Interviewer: The target is a short chain dehydrogenase from Pseudomonadota: MSATGILRAIKAVLPHMRQQRAGRIVNVSSVLGFLPAPYMALYAASKHAVEGLSESLDHEVRQFGIRVALVEPSFTKTNLDINAPQTVASIPDYSKELGIASKAVQNNVQKAPSPEGVVTTMVNAALGPWKMRHTPKGEASLLAKLRRFMPAGPVEKGLRKTFGLA
The starting minibinder is: SEEDEEWRKLFKKLLKRVIREFADKLFNIQIIAFEEEDDGDPLPVLLAIVDKKDKPYLFRFSPKSKKFEEIESPLLQ

Here is the predicted structure of the unmutated complex.
């Protein structure tokens, strides 16, 4: 089950923060934490777990002067596991679509902006006024709005088209 | 304050370096900001990096050295 490393890091510091009655925890999630993509199931599941863990924990620790926030980037050139979704790579039935989706991921990473926007967002999340979710300007912010306000059918179609699938 | 603004700039610069250096190995990043009581000044940041195997590493920002220095915690093991 993913995200155990995040929990261990939190457990290591949370007693100190409670004693100080102050602290901020910023967890880096992903747009895949609210918008799963084909052939990225395990990664998306891990980031959904980060979303749920973070929001629940924020409710629990705010009594101690501690807040938890999320940063939800989209593709960047440096911070995504670029290795193709390998979990189904050994299953021939998926090989055609996996090849198409992997190429789409590679193209999106190649076109992605540098990490400066993500870094700025992370710093603001850590040191600025609290809010639960921080999306960098651009694609991440757009996807967050689309996921929240657009009906599911068009979102599904757009996602499949982005990955080159029918 | 002026000291806070200078610290923010330094922190941003160092964070960019960490992200670029570890980008291909990272699964997750956490910023854990809290005050330490050693001298009453805020000491802002532990940085937790989680690799692809779900293994966490902790770094503490040292204002004197102006670097993130890896630390070990029994709680991470």
């Amino acid at each position: 089950m993913s995200a155990t490393g995040i929990l261990r890091a939190i457990k290591a510091v949370l007693p100190h923060m409670r004693q100080q009655r102050a602290g901020r925890i910023v967890n880096v999630s992903s747009v895949l934490g609210f918008l799963p993509a084909p052939y990225m199931a395990l990664y998306a599941a891990s980031k959904h777990a980060v979303e749920g863990l973070s929001e629940s924990l924020d409710h629990e620790v705010r009594q101690f002067g501690i807040r938890v926030a999320l940063v939800e980037p989209s593709f960047t050139k440096t911070n995504l596991d670029i290795n193709a979704p390998q979990t189904v790579a050994s299953i021939p039935d998926y090989s055609k679509e996996l090849g198409i989706a992997s190429k789409a991921v590679q193209n999106n990473v190649q076109k992605a902006p540098s990490p400066e926007g993500v870094v700025t967002t992370m710093v603001n999340a850590a040191l600025g006024p609290w809010k639960m979710r921080h999306t960098p300007k651009g694609e991440a912010s757009l996807l967050a709005k689309l996921r929240r306000f657009m009906p599911a059918g068009p979102v599904e179609k757009g996602l499949r088209k982005t990955f080159g699938l029918a | 304050s002026e000291e806070d603004e200078e610290w923010r700039k330094l922190f941003k610069k160092l964070l960019k370096r960490v992200i670029r250096e570890f980008a291909d190995k990272l699964f997750n990043i956490q910023i854990i900001a809290f005050e330490e009581e050693d001298d009453g000044d805020p000491l802002p940041v532990l940085l937790a990096i989680v690799d692809k195997k779900d293994k966490p590493y902790l770094f503490r920002f040292s204002p004197k050295s102006k670097k993130f220095e890896e630390i070990e915690s029994p709680l991470l093991q």

Designer: Every structure and binding outcome here is computed, not measured.

Interviewer: Does Ala23Ile leave predicted binding better or worse?

Designer: Neither, so it is not kept. In this binder loop, alanine rests against target Thr78, while isoleucine meets target Pro115, apparently an even trade.

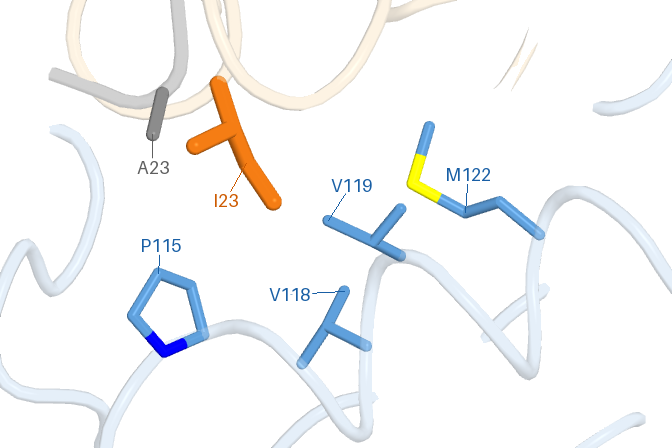
Ala23Ile near target Pro115 and Val119, with the old side chain gray, the new one orange and target residues blue. In every panel, a dashed line is a polar contact in that particular model; a bond that most other predictions lack is treated as absent in the text.

Interviewer: Which is predicted to bind more tightly, the starting design or the Asp24Ser, Ile32Ala, Phe34Glu, Ala48Glu mutant?

Designer: The starting design, by far. The mutant has no reliable pose. Binder loop residues Ile32 and Phe34 cover target Met17, and shrinking one while charging the other plausibly spoils that hydrophobic contact.

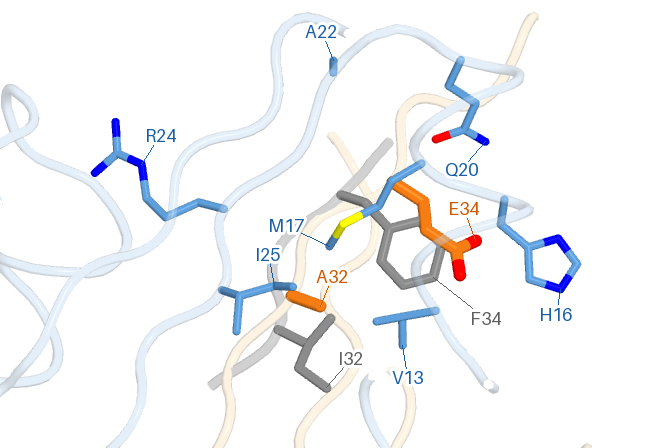
Ile32Ala and Phe34Glu near target Val13 and Met17.

Interviewer: Is the predicted effect of Ala23Pro positive, negative or null?

Designer: Positive, making this the best design so far. Proline has no steady contact, but binder Ile19 now reaches target Thr78, and binder Asn28 hydrogen-bonds to target Val28's backbone. A stiffer loop may position its neighbors better.

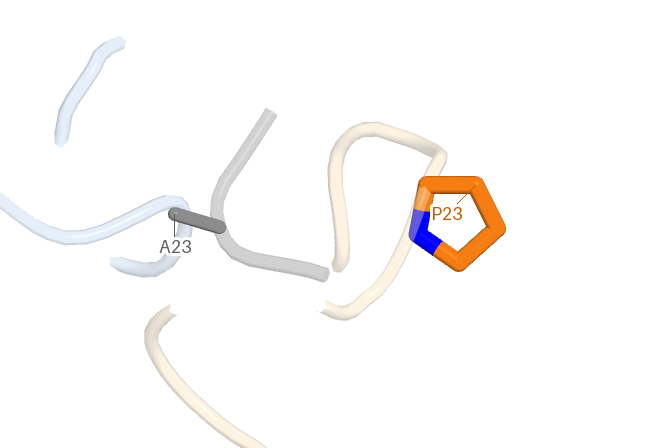
Ala23Pro, with no target residue close enough to draw.

Interviewer: Is combining Arg8Trp, Lys52Arg, Asp54Asn and Pro56Lys likely to harm binding?

Designer: Yes, severely, with no dependable pose predicted. Arg8, on the binder's helix, hydrogen-bonds to target Leu127's backbone. On the binder's third strand, Asp54 and Pro56 hold the target's N-terminal region. Disturbing both sites may be too much.

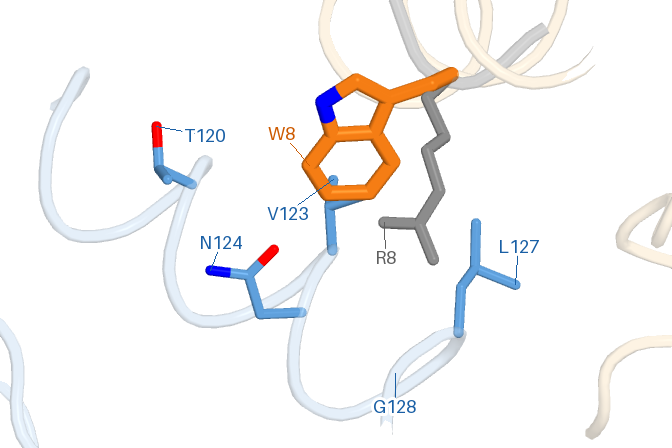
Arg8Trp near target Val123 and Leu127.

Interviewer: Do Gln30Phe, Ile31Val, Ala33Lys and Ser73Glu make predicted binding better or worse?

Designer: Better, and all are carried forward. On the binder's first strand, Gln30 hydrogen-bonds to target Ile6 and Asn27, whereas Phe30 nestles among target Ala9, Ile10, Val13 and Ile25, a good setting for an aromatic ring. The pose shifts: binder position 31 pairs its backbone with target Arg24 instead of Val26, and binder Lys33's backbone bonds to target His16 and Gln20. No single mutation can take the credit.

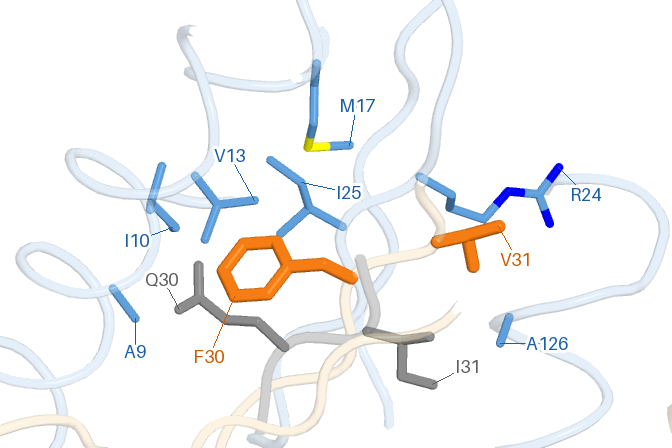
Gln30Phe and Ile31Val near target Ile10, Val13, Arg24 and Ile25.

Interviewer: Compare Asp54Trp with the best design so far. Which is expected to bind more tightly?

Designer: The best design so far. Aspartate hydrogen-bonds with target Met1 and Arg8, while tryptophan only leans on target Met1 and Ser2. Bulk seems a poor substitute for those polar contacts.

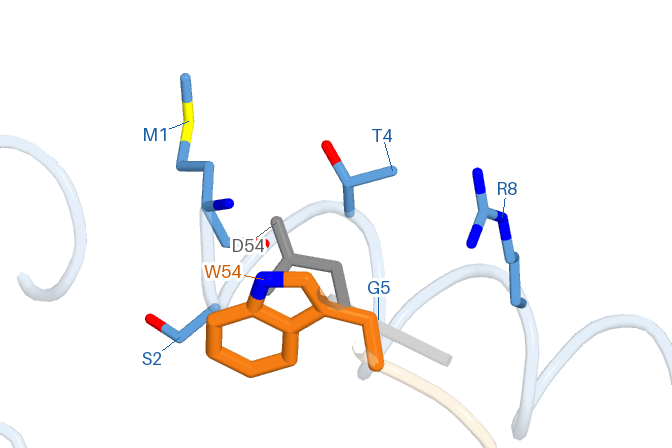
Asp54Trp near target Met1, Ser2 and Arg8.

Interviewer: What is the predicted effect of Phe11Gln, Lys12Asn, Lys55Glu and Leu58Glu?

Designer: Strongly negative, leaving no credible pose. Binder Phe11 and Lys12 lie along the target helix around Val123, and binder Leu58 touches target Val13. Polar replacements probably cover these nonpolar surfaces poorly.

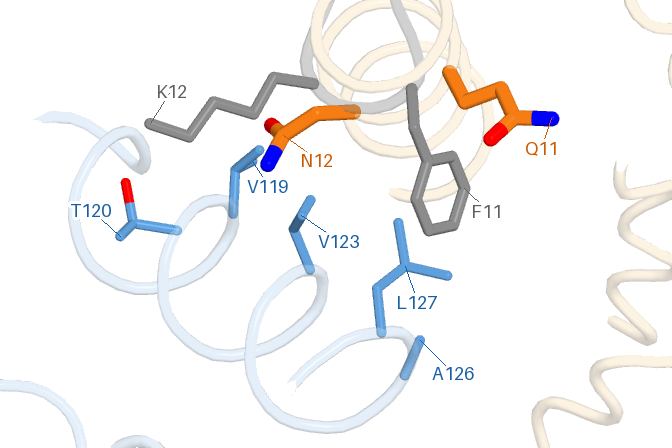
Lys12Asn and Phe11Gln near target Val119, Val123 and Leu127.

Interviewer: Are Arg8Thr, Lys12Trp, Asp24His and Lys33Asp together likely to be harmful?

Designer: Yes, very, and the predicted pose is again uncertain. Binder Arg8 hydrogen-bonds to target Asn124, and both it and binder Lys12 lie against target Val123. Their long, flexible chains may fit where threonine and tryptophan cannot, though the other mutations could contribute.

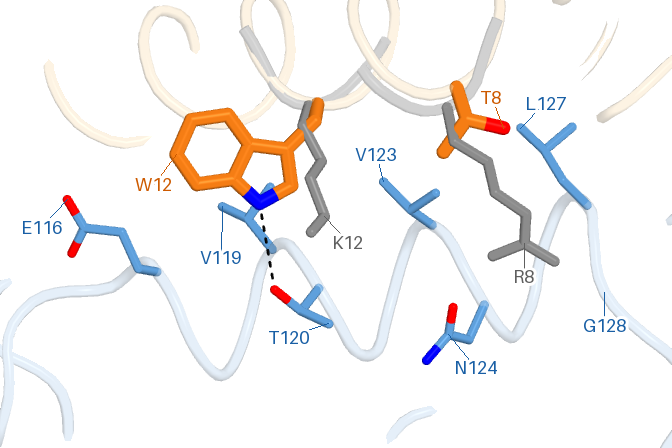
Lys12Trp and Arg8Thr near target Val123 and Asn124.

Interviewer: Is predicted binding better or worse with Phe27Leu, Ile29Ala, Phe30Gly and Ile32Thr?

Designer: Far worse. Binder positions 27 and 29 lose their backbone bonds to target Val28 and Val26, glycine vacates the hydrophobic patch beneath binder Phe30, and threonine only grazes target Met17. Smaller side chains probably weaken both the packing and the strand's shape.

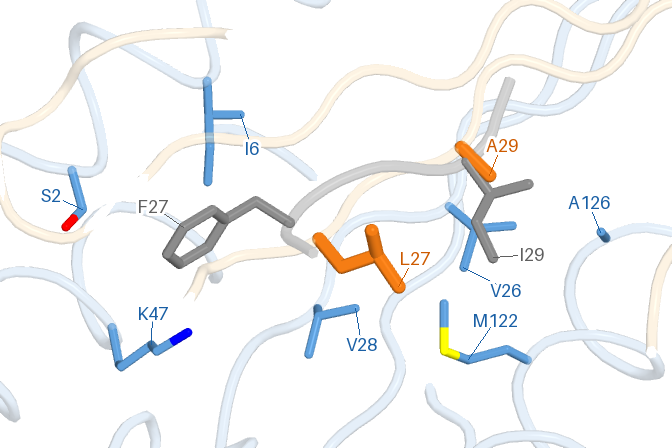
Phe27Leu and Ile29Ala near target Val26, Val28 and Met122.

Interviewer: Which should bind more tightly in the predictions, Asn28Phe or the best design so far?

Designer: The best design so far, by a wide margin. Asparagine, on the binder's first strand, hydrogen-bonds to target Asn27. Phenylalanine keeps contact with target Ile6 and adds Ala9, but cannot make that bond, suggesting this spot needs a polar partner.

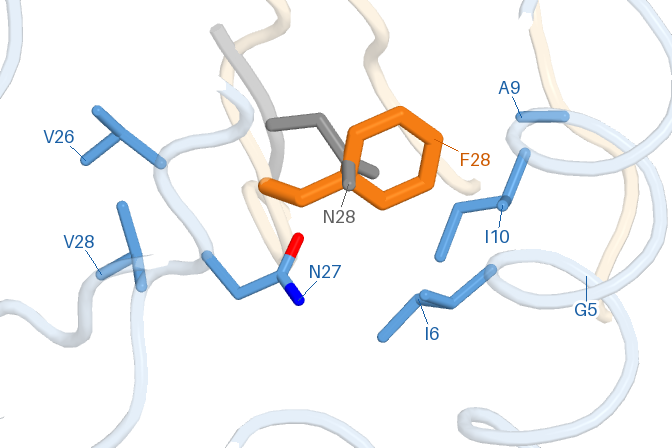
Asn28Phe near target Ile6, Ala9 and Asn27.

Interviewer: Is Leu15Met positive, negative or null for predicted affinity?

Designer: Negative. From the binder's helix, leucine touches target Val119 and Met122, while methionine keeps only Met122. The branched shape seems to fit better.

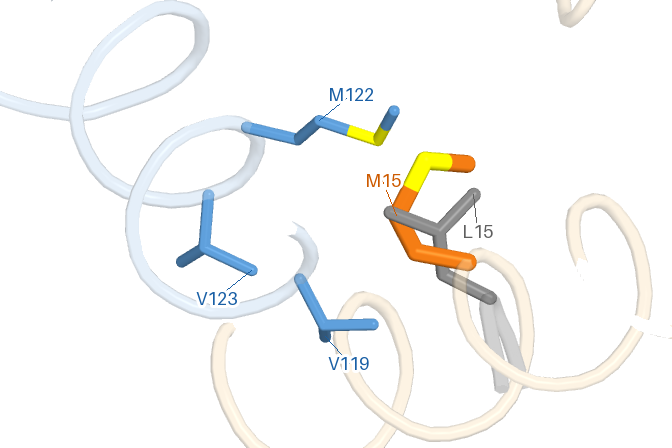
Leu15Met near target Val119 and Met122.

Interviewer: Is Val50Ile likely to hurt binding?

Designer: No, it is predicted to help, and becomes the best design so far. Valine, on the binder's second strand, makes no lasting contact. Isoleucine reaches target Gly5 and Ile6, its extra carbon presumably closing a gap.

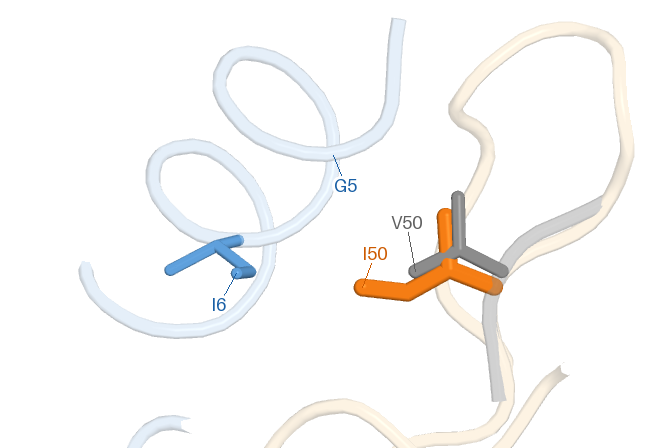
Val50Ile near target Gly5 and Ile6.

Interviewer: Does Leu26Ala leave predicted binding better or worse?

Designer: About equal, so leucine stays. It only brushes target Val28 and Met122, and alanine just skims target Ser2, so this strand side chain appears to contribute little.

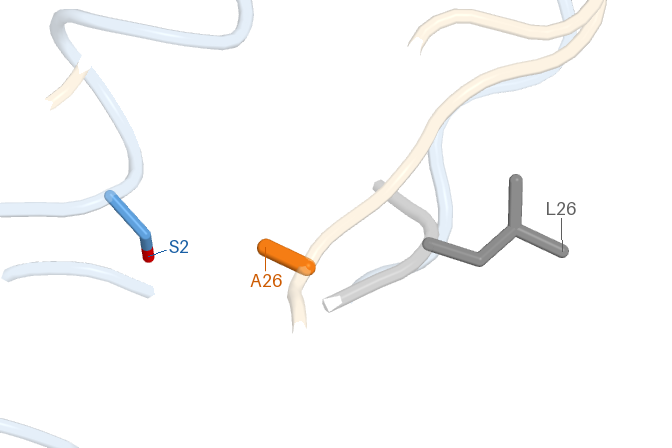
Leu26Ala near target Ser2.

Interviewer: Compare the Phe27Leu, Leu46Ser, Lys53Arg, Pro56Leu mutant with the best design so far. Which has tighter predicted binding?

Designer: The best design so far, by a long way. Binder Leu27 keeps the backbone pairing with target Val28. But binder position 46 loses target Val13, position 56 loses target Arg8, and binder Asp54 gives up contacts at the target's N-terminus. These losses may add up.

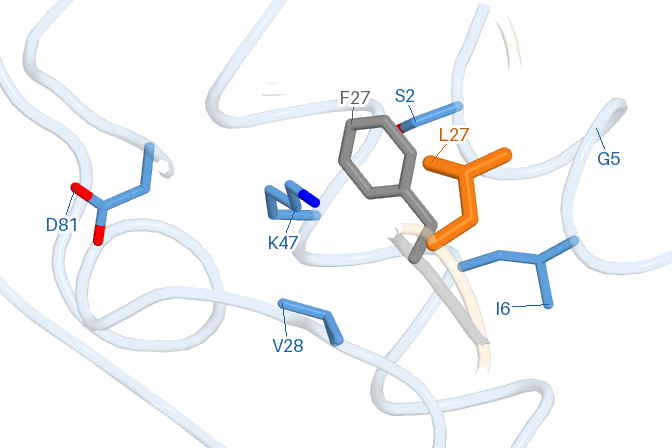
Phe27Leu near target Gly5, Ile6 and Val28.

Interviewer: What effect are Ile19Val, Arg20Leu, Asn28Gln and Glu36Asp predicted to have?

Designer: A positive one, and all are kept. Binder Gln28 retains the hydrogen bond to target Asn27 and adds one to target Ile6's backbone. On the binder's helix, Leu20 meets target Pro115 where arginine had no steady contact, while Val19 loosens its hold on target Met122. Binder Asp36 stays clear. The longer amide and the new nonpolar contact are both plausible contributors.

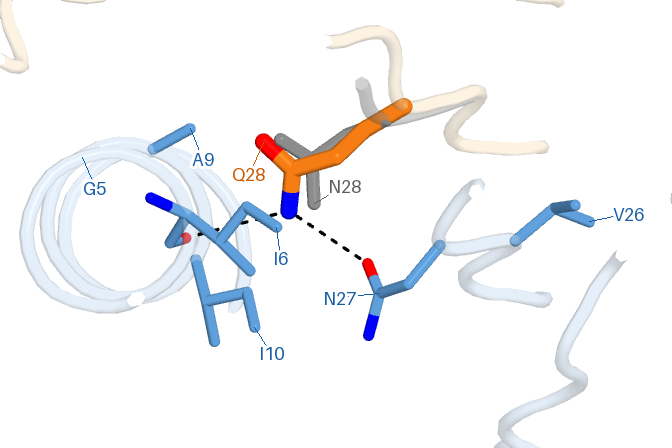
Asn28Gln near target Ile6 and Asn27.

Interviewer: Are Val19Phe, Glu35Gln, Leu75Lys and Leu76Arg likely to be harmful?

Designer: Yes, predicted binding is weaker. Binder Phe19 gains contact with target Pro115, Val118 and Met122. However, in the binder's tail, position 75 loses its backbone bond to target His16 and position 76 loses target Val13. Charges there may cost more than the ring gains.

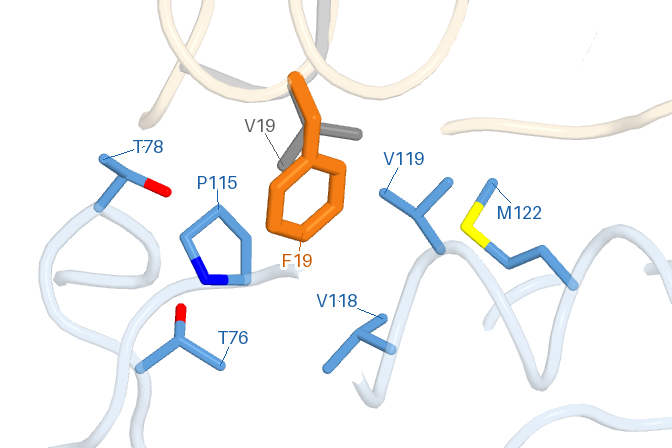
Val19Phe near target Pro115, Val118 and Met122.

Interviewer: Is predicted binding better or worse with Val19Gln, Phe27Tyr, Lys52Arg and Leu58Phe?

Designer: Neither, so they are not kept. Binder Tyr27 preserves the pairing with target Val28, and binder positions 19 and 52 remain peripheral. Binder Phe58 gains contact with target Ala9, Ala12 and Val13, but binder Leu20 loses target Pro115, perhaps offsetting that.

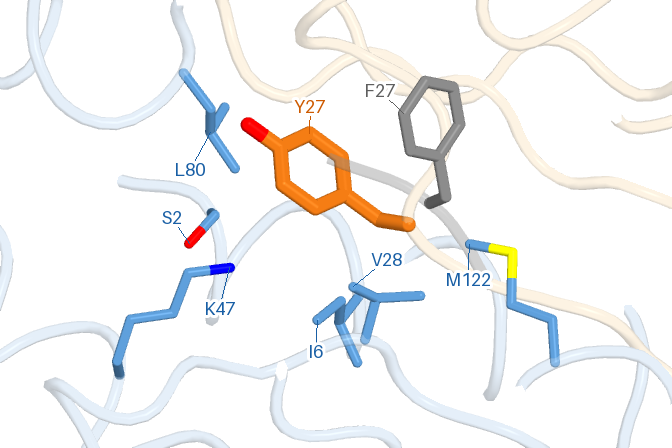
Phe27Tyr near target Ser2, Ile6 and Val28.

Interviewer: Which design comes out best overall?

Designer: The one carrying Ile19Val, Arg20Leu, Ala23Pro, Asn28Gln, Gln30Phe, Ile31Val, Ala33Lys, Glu36Asp, Val50Ile and Ser73Glu. It has a confidently modelled interface and far better predicted binding than the start.
Its sequence is: SEEDEEWRKLFKKLLKRVVLEFPDKLFQIFVIKFEDEDDGDPLPVLLAIIDKKDKPYLFRFSPKSKKFEEIEEPLLQ

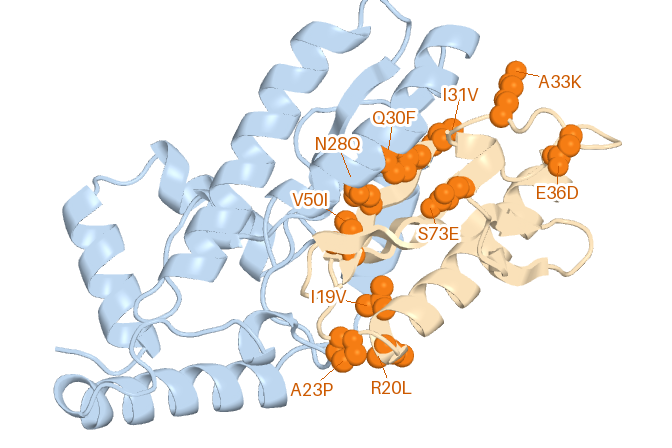
The final complex, with the target pale blue, the binder pale orange and side chains that differ from the start as orange spheres.

Interviewer: What does this target want from a binder?

Designer: The predictions favor a strand whose positions 27, 29 and 31 pair with the backbone of target Val28, Val26 and Arg24. On that strand, they favor an amide at 28 facing target Asn27 and, from combined mutations only, phenylalanine at 30 against target Ile10, Val13 and Ile25.

Along the target helix from Val119 to Leu127, they favor binder Leu15, with less direct evidence for Phe11 and the long chains of Arg8 and Lys12. Elsewhere in the binder, they favor proline at 23, isoleucine at 50 against target Gly5 and Ile6, and aspartate at 54 bonding to the target's N-terminus.

They disfavor aromatic bulk at binder positions 28 and 54, methionine at 15, and combinations that shrink the pairing strand's side chains or put polar groups in place of the nonpolar ones facing target Val13, Met17 and Val123.